# Side-chain substitutions in a minibinder against an HD/PDEase domain-containing protein

The target was an HD/PDEase domain-containing protein from the Parcubacteria group.

Target sequence: MNRKEFFDKINGFVSVEDNKKISQAYWLAKEVHREQKRDGGERYFEHCRRVALFLIEHGSTNADEIITALLHDCVEDGFVPDDLLEKLFGATVSGAVETLSKITRIFDEATGAVKEKKKKNLDDYFRKIFESAVFIRRVKLADRLDNLRSMDIWPEKRKQKYLLETEKYILPIALATDMRFYNELLVE

Starting binder sequence: MTIEEVAEKVEEIIEKYKEPLDKDPDNIKADEKMFKDIKKLVKEISKGKKLTELEYKNALEFLFISIFFFRHTGDVEEGRKYHKKTWDFLN

Here is the predicted structure of the unmutated complex.
């Protein structure tokens, strides 16, 4: 999958203004994750792009959903300075990315640099996602599905923990949100 | 290294790779060379200091965001704020 193929899938289905914002999110995510690689050696940006593409292929024309998918790990795995996401994409997207992050951040007030990352309580994290807007829940479901499809190379203990987490937290969210995602998750 | 020298270096790096990346934004060679130049710049700004991993990652991220503004938004004034943040953060 390359940039042209990604944008060919959304051209004609979103406004010119939304396309511009999605393009900015695409490049920002690529810059933010530039040094990050997943297990197996792929660039982390490729996961972000696949999650966004999955939502597009499942009928999304919601720019905030697509942008949130591209940026969903920028807080958790990146070092995005304070306010950047809200400034570029608004409070809806920045709030969604924060909700989807398993960490909270402490910033240096003078520079906006990430000073510390603190883990969220896991039950509270998934409960807040369950209570969130549909597009936020859809991003989480797409993210989980991509990871389940990519986990073959993981250590067995990590796979089992991830499957239990999916059953406990993700399946209830999927059942309440989108039956198509629910059925795809059950195949795992 | 002064903040003005940092600004000049960032803009030199962007200009050096502007044509190949404007022509083909997916040009892997040009992109990787630009990335190497940015990593080198972080070391030049921090000369004489041992950076923690956290400091290094924040510094790199600020420069990547500066490049993002220059190349993908056209807001060069905002981009300049981020290479200033890199300098402030490392000094």
């Amino acid at each position: 999958m390359n940039r042209k193929e990604f944008f060919d899938k959304i051209n004609g289905f979103v406004s010119v203004e939304d396309n511009k914002k999605i393009s900015q999110a695409y490049w920002l995510a690529k810059e933010v994750h530039r040094e990050q690689k997943r297990d197996g050696g792929e660039r982390y940006f490729e996961h972000c792009r696949r999650v966004a593409l999955f939502l597009i292929e499942h009928g999304s024309t919601n720019a905030d959903e697509i942008i949130t998918a591209l940026l969903h790990d920028c807080v958790e795995d990146g070092f995005v300075p304070d306010d950047l996401l809200e400034k570029l994409f608004g409070a809806t997207v920045s709030g969604a990315v924060e909700t989807l992050s398993k960490i909270t951040r402490i910033f240096d007030e003078a520079t906006g640099a990430v000073k510390e990352k603190k883990k969220k309580n896991l039950d509270d994290y998934f409960r807040k996602i369950f209570e969130s807007a549909v597009f936020i829940r859809r991003v989480k479901l797409a993210d989980r599905l991509d990871n389940l499809r990519s986990m073959d190379i993981w250590p067995e203990k990590r796979k089992q923990k991830y499957l239990l987490e999916t059953e406990k937290y993700i399946l209830p969210i999927a059942l309440a949100t989108d039956m198509r995602f629910y059925n795809e998750l059950l195949v795992e | 290294m002064t903040i003005e020298e940092v600004a000049e270096k960032v803009e030199e790096i962007i200009e050096k790779y502007k044509e190949p990346l404007d022509k083909d934004p997916d040009n892997i060679k040009a992109d990787e060379k630009m990335f190497k130049d940015i990593k080198k710049l972080v070391k030049e700004i921090s000369k004489g200091k041992k950076l923690t991993e956290l400091e290094y990652k924040n510094a790199l991220e600020f420069l990547f965001i500066s490049i993002f503004f220059f190349r993908h938004t056209g807001d060069v004034e905002e981009g300049r704020k981020y290479h200033k943040k890199t300098w402030d953060f490392l000094n």

All structures and effects on binding were computed, and none was measured experimentally.

## 1. K57D and F68Q

Introduced into the starting design, K57D and F68Q produced a predicted loss in binding. Binder position 57 still touched target F79. Binder F68, in helix 3, had lain against target Q24, W27, L28 and L88, whereas glutamine only grazed W27 and E31. Uncovering that largely hydrophobic patch probably hurt, although the charge reversal at 57 may have contributed. The starting design remained the current lead.

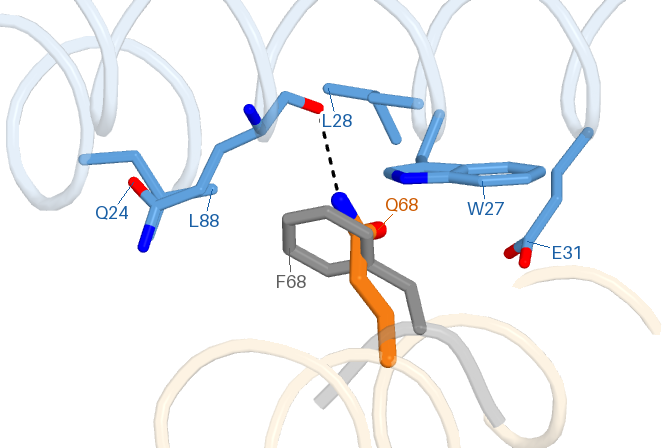
F68Q, with the old side chain gray, the new one orange, and target Q24, W27, L28, E31 and L88 blue. In every panel, a dashed line is a polar contact in that particular model; the text counts only contacts that most of the models share.

## 2. E61D and F69Q

With E61D and F69Q, the binder was predicted to underperform the current lead. The shorter D61 hydrogen-bonded to the backbone of target F79 but no longer reached V32. Binder F69 had covered target L84 and L88, while glutamine only brushed L84. A polar amide plausibly suited those leucines poorly, and the pair was dropped.

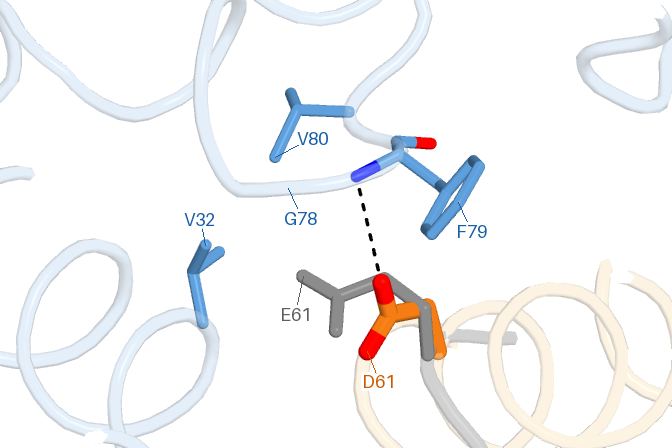
E61D beside target V32, G78, F79 and V80.

## 3. F35Y and F68V

After F35Y and F68V, the complex was expected to form about as readily as before. Binder Y35, in helix 2, gained a hydrogen bond to target E31, while V68 withdrew from the hydrophobic patch and touched only target E31. Nearby salt bridges also rearranged. New polar contacts may have offset the lost packing, but neither substitution was kept.

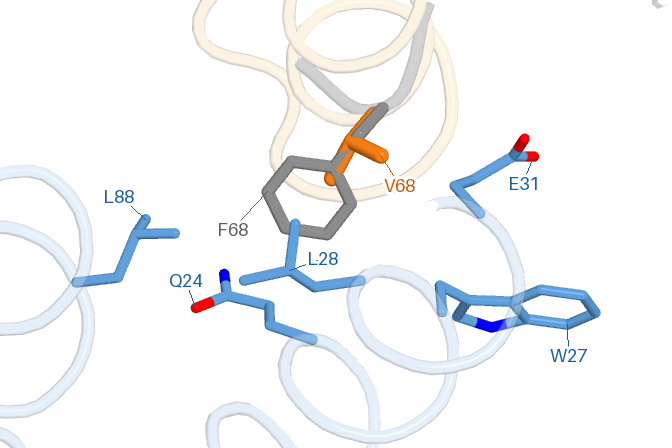
F68V near target Q24, W27, L28, E31 and L88.

## 4. F69W and F89R

The F69W and F89R candidate was predicted to bind less tightly than the current lead and was set aside. Binder W69 retained target L84 and L88 and added K87. In helix 4, binder F89 had rested on target T111 and A113, which arginine scarcely reached. Either extra bulk at 69 or weaker packing at 89 could have been responsible.

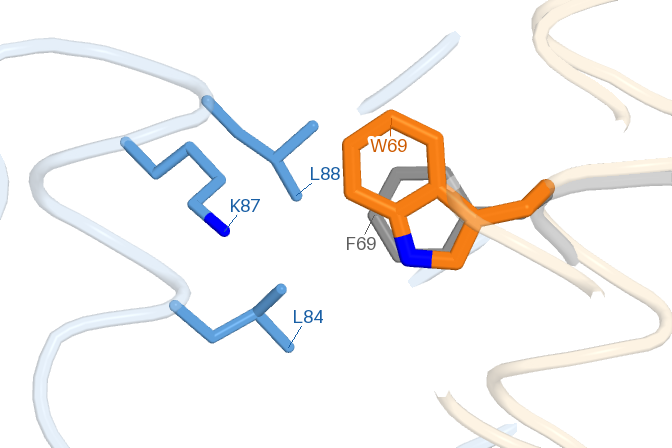
F69W with target L84, K87 and L88.

## 5. F89L

Introduced alone, F89L produced essentially no net change in predicted binding and was not adopted. Leucine only skimmed target T111 and A113, where the ring had made fuller contact. Close packing there therefore seemed dispensable, at least with a nonpolar replacement.

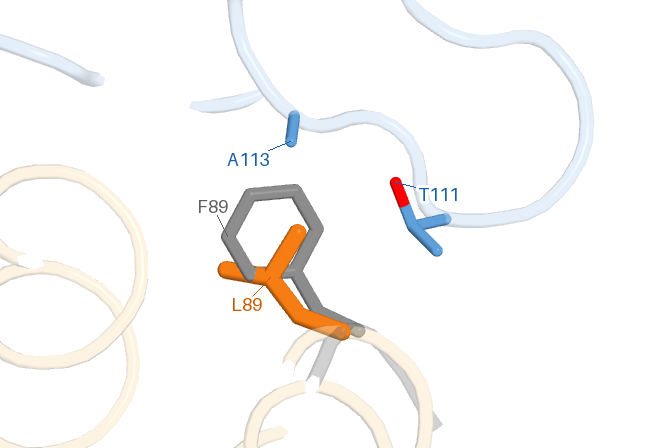
F89L beside target T111 and A113.

## 6. N58F and E78D

Carrying N58F and E78D, the binder underperformed the current lead in the predictions. Binder D78 preserved the salt bridge to target K87. F58 still touched target F79 and V114 but lost A113 and the hydrogen bond to the V114 backbone. A phenyl ring cannot replace an amide's hydrogen bonding, a likely reason for the decline. Both substitutions were discarded.

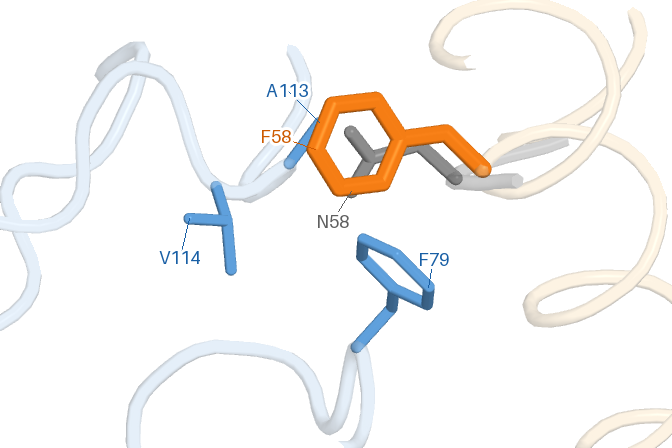
N58F among target F79, A113 and V114.

## 7. E61Q and T73N

Once the binder underwent E61Q and T73N, its complex was expected to form more readily. Binder Q61 stayed against target V32 and F79 and added a hydrogen bond to the F79 backbone, where a neutral amide can act as a donor. Binder N73 hydrogen-bonded to target Q24, which threonine had merely touched, and so did the backbone of binder H72. Either site could have supplied the gain. This candidate became the current lead.

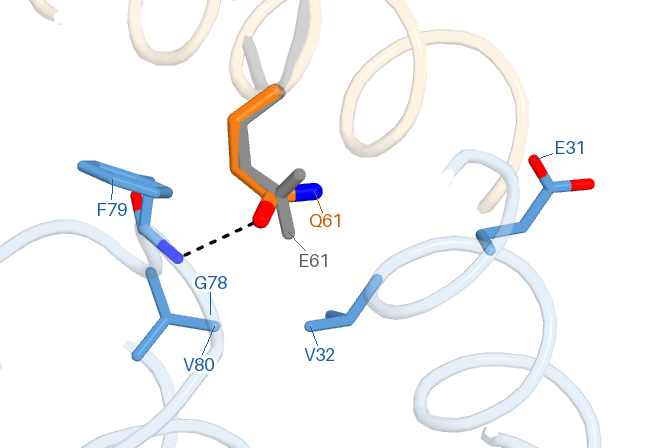
E61Q with target E31, V32, G78, F79 and V80.

## 8. L54F

The L54F candidate was predicted to bind about as well as the current lead. Leucine had contacted target F79 and K115, and the larger ring also reached V114, E116 and K117. Spreading onto this partly charged stretch apparently added little, so binder L54 stayed.

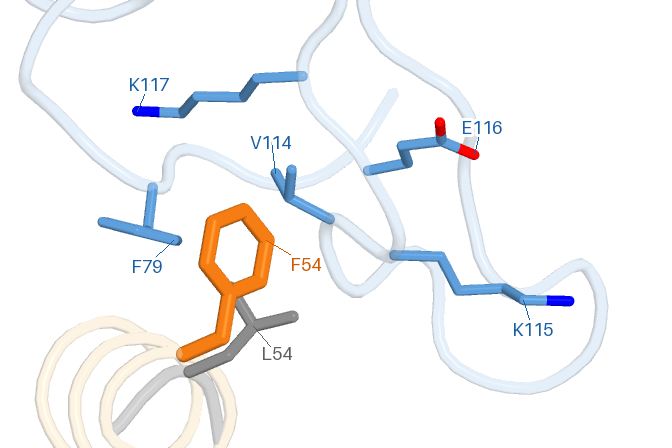
L54F alongside target F79 and V114 through K117.

## 9. N58Q and K85L

Placed in the current lead, N58Q and K85L left predicted binding about the same. Binder Q58 kept the hydrogen bond to the target V114 backbone and added another to that of F79. Binder L85 traded lysine's hydrogen bond to target T111 for packing, while binder F62 and I65 lost target P81. Gains and losses may have cancelled, and the pair was not retained.

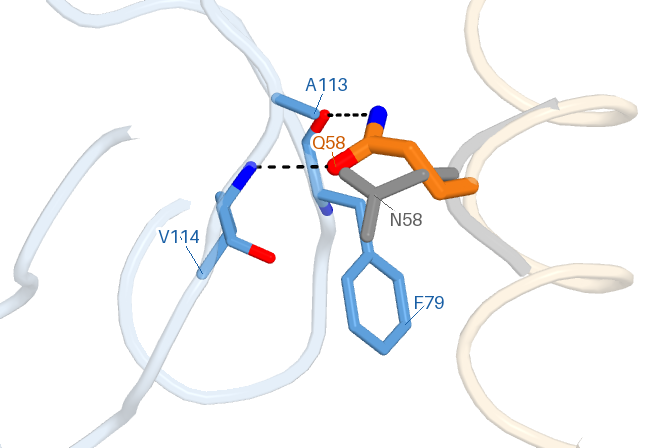
N58Q near target F79, A113 and V114.

## 10. Q61M and F64Y

Assessed with Q61M and F64Y, the modeled binder performed like the current lead. Methionine preserved packing on target V32 and F79 without the backbone hydrogen bond. Binder Y64 shifted from target E31 to hydrogen-bond with E35, still touching R34. One polar contact may have compensated for the other, and the lead was unchanged.

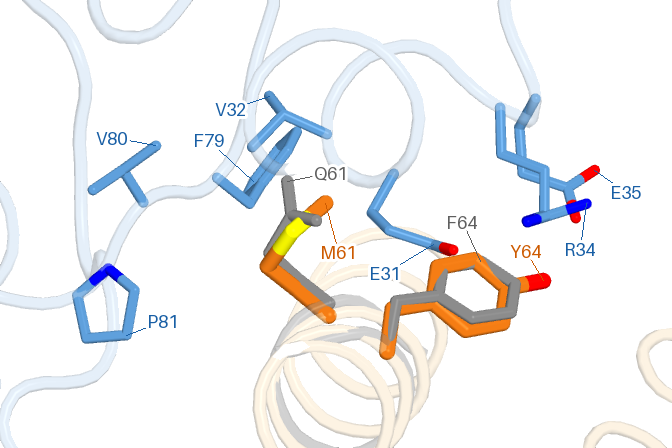
Q61M and F64Y amid target E31, V32, R34, E35 and F79.

## 11. F35L and F64Q

Following F35L and F64Q, the complex was predicted to form more readily, and both were carried forward. Binder L35 maintained contact with target R34 and E35, while Q64 kept target E31 and released R34. In a binder loop, P25 and D26 gained hydrogen bonds to the target as D26 lost salt bridges. Smaller or more polar side chains may have suited this charged surface better than paired aromatic rings, though neither substitution was tested alone.

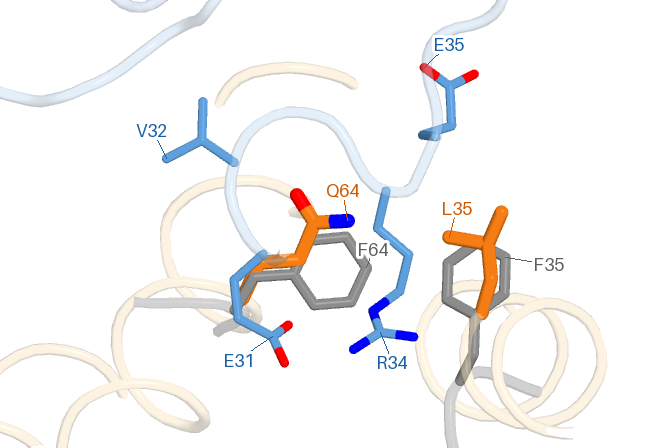
F35L and F64Q facing target E31, V32, R34 and E35.

## 12. F62I and H72L

The F62I and H72L candidate was expected to bind far less tightly than the current lead and was rejected. Binder F62 had sat against target P81 and A113, which isoleucine hardly touched. Binder L72 still met target W27, but its backbone hydrogen bond to target Q24 disappeared, as did the contact between binder F68 and Q24. Disturbing separate parts of helix 3 together may explain the large loss.

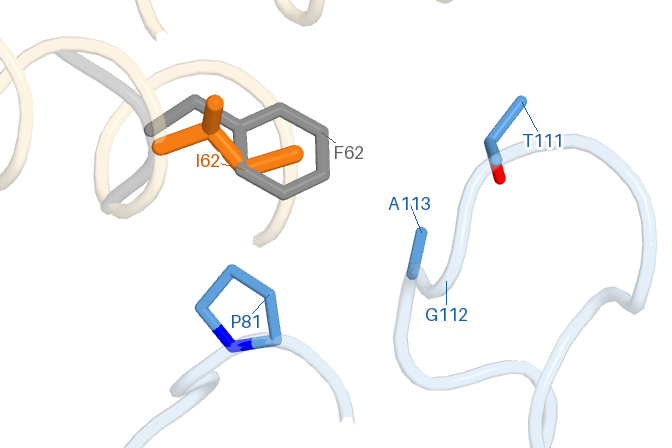
F62I beside target P81, T111, G112 and A113.

## 13. K85M

Introduced into the current lead, K85M produced a predicted gain in binding and was kept. Lysine had by now only grazed target T111. Methionine lightly touched T111 and P81, and binder I65 gained contact with target V80. Removing a charge near nonpolar residues may have helped, but these sparse contacts did not fully explain the gain.

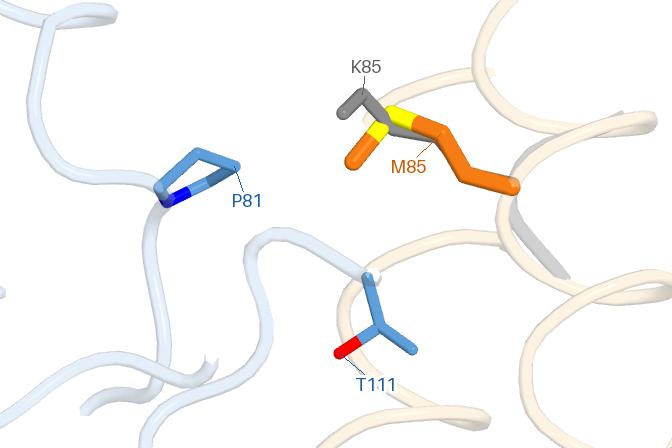
K85M near target P81 and T111.

## 14. Q61A and Q64N

With Q61A and Q64N, the binder was computed to underperform the current lead, so both glutamines stayed. Binder Q61 had packed against target V32 and F79 and hydrogen-bonded to their backbones, whereas alanine kept only the F79 packing. Binder N64 retained target E31 and added R34, making the truncation at 61 the likelier cause.

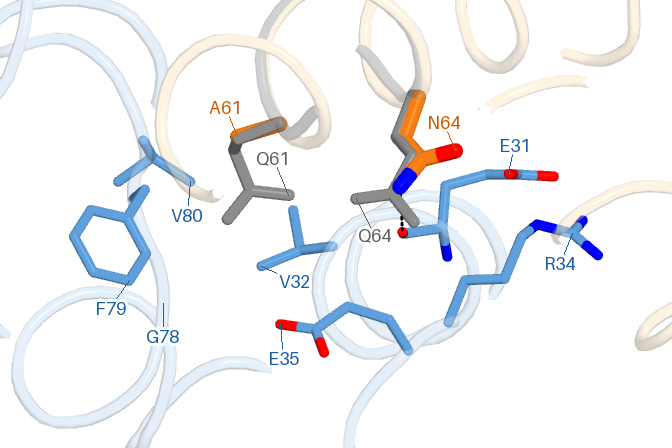
Q61A and Q64N with target E31, V32, R34 and F79.

## 15. L35D and F68V

After L35D and F68V, the complex was expected to form far less readily, and neither was adopted. Binder D35 made a salt bridge with target R34, but V68 gave up target Q24, W27 and L88. Binder H72 and N73 also lost their hydrogen bonds to target Q24. Because F68V had been tolerated alongside F35Y in candidate 3, its cost may have depended on the surrounding sequence, or D35 may itself have been harmful.

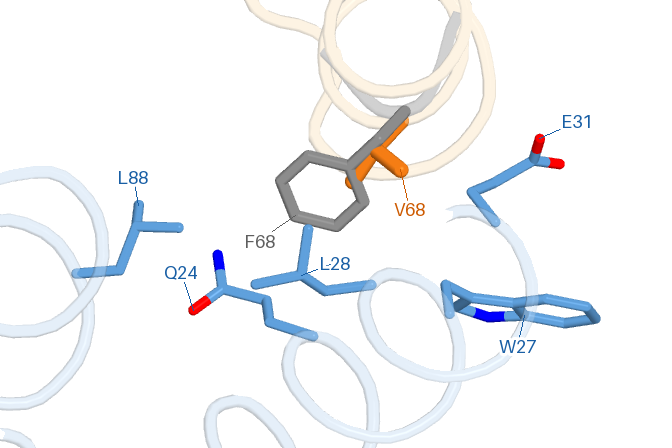
F68V facing target Q24, W27, L28, E31 and L88.

## 16. F69W and N73T

The F69W and N73T candidate was predicted to bind less tightly than the current lead and was dropped. Binder W69 covered target L84 and L88, as phenylalanine had. Threonine only brushed target Q24, and the hydrogen bonds to it from binder positions 72 and 73 vanished. This suggested a role for N73, although tryptophan had also appeared in the unfavorable candidate 4.

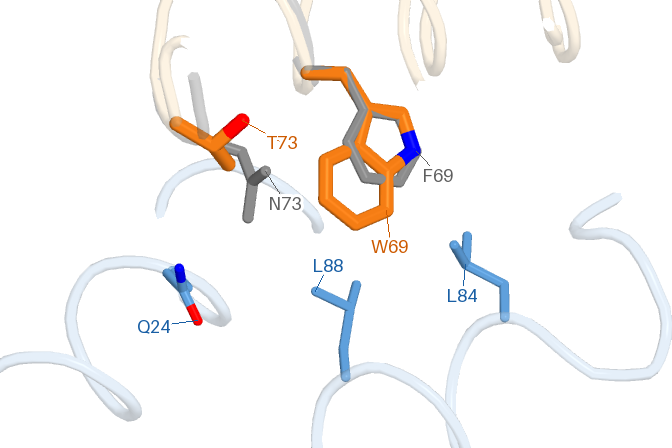
F69W and N73T with target Q24, L84 and L88.

## The final design and what the target favored

Candidate 13 was the best overall, combining F35L, E61Q, F64Q, T73N and K85M. It was predicted to bind far better than the starting design, with a confidently modeled interface.

Final binder sequence: MTIEEVAEKVEEIIEKYKEPLDKDPDNIKADEKMLKDIKKLVKEISKGKKLTELEYKNALQFLQISIFFFRHNGDVEEGRKYHKMTWDFLN

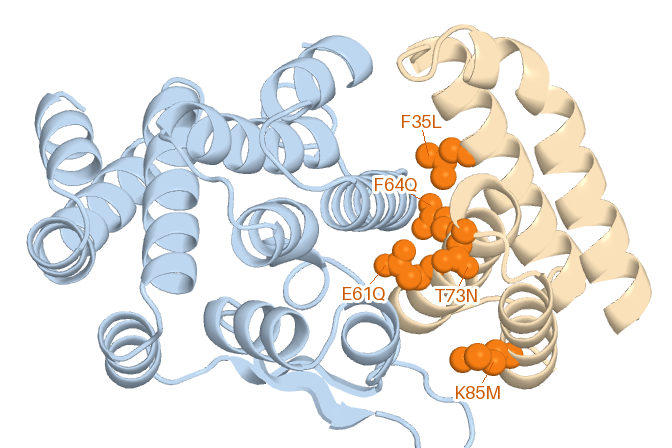
The final complex, with the target pale blue, the binder pale orange and side chains that differ from the start as orange spheres.

The predictions favored an interface carried by binder helix 3, with hydrophobic side chains at its center: F62 against target P81 and A113, I65 and F69 around target L84, and F68 across target W27, L28 and L88. Around these they favored hydrogen-bonding amides, with binder N58 reaching the target V114 backbone, Q61 the target V32 and F79 backbones, and N73 joining H72 at target Q24.

Facing the target's charged E31, R34 and E35, the preferred binder pairing was leucine at 35 and glutamine at 64. Methionine was favored over lysine at 85, while 54 and 89 each tolerated a swap between leucine and phenylalanine.

Most warnings came from paired substitutions and so remained tentative. The predictions argued against shrinking binder F62 or F68, making F68 or F69 polar, enlarging F69, shortening position 61, replacing the amide at 58 with a ring, or placing aspartate at 35, leucine at 72 or arginine at 89. Overall, they favored keeping the target's hydrophobic patches covered and meeting its nearby polar groups with neutral side chains long enough to hydrogen-bond.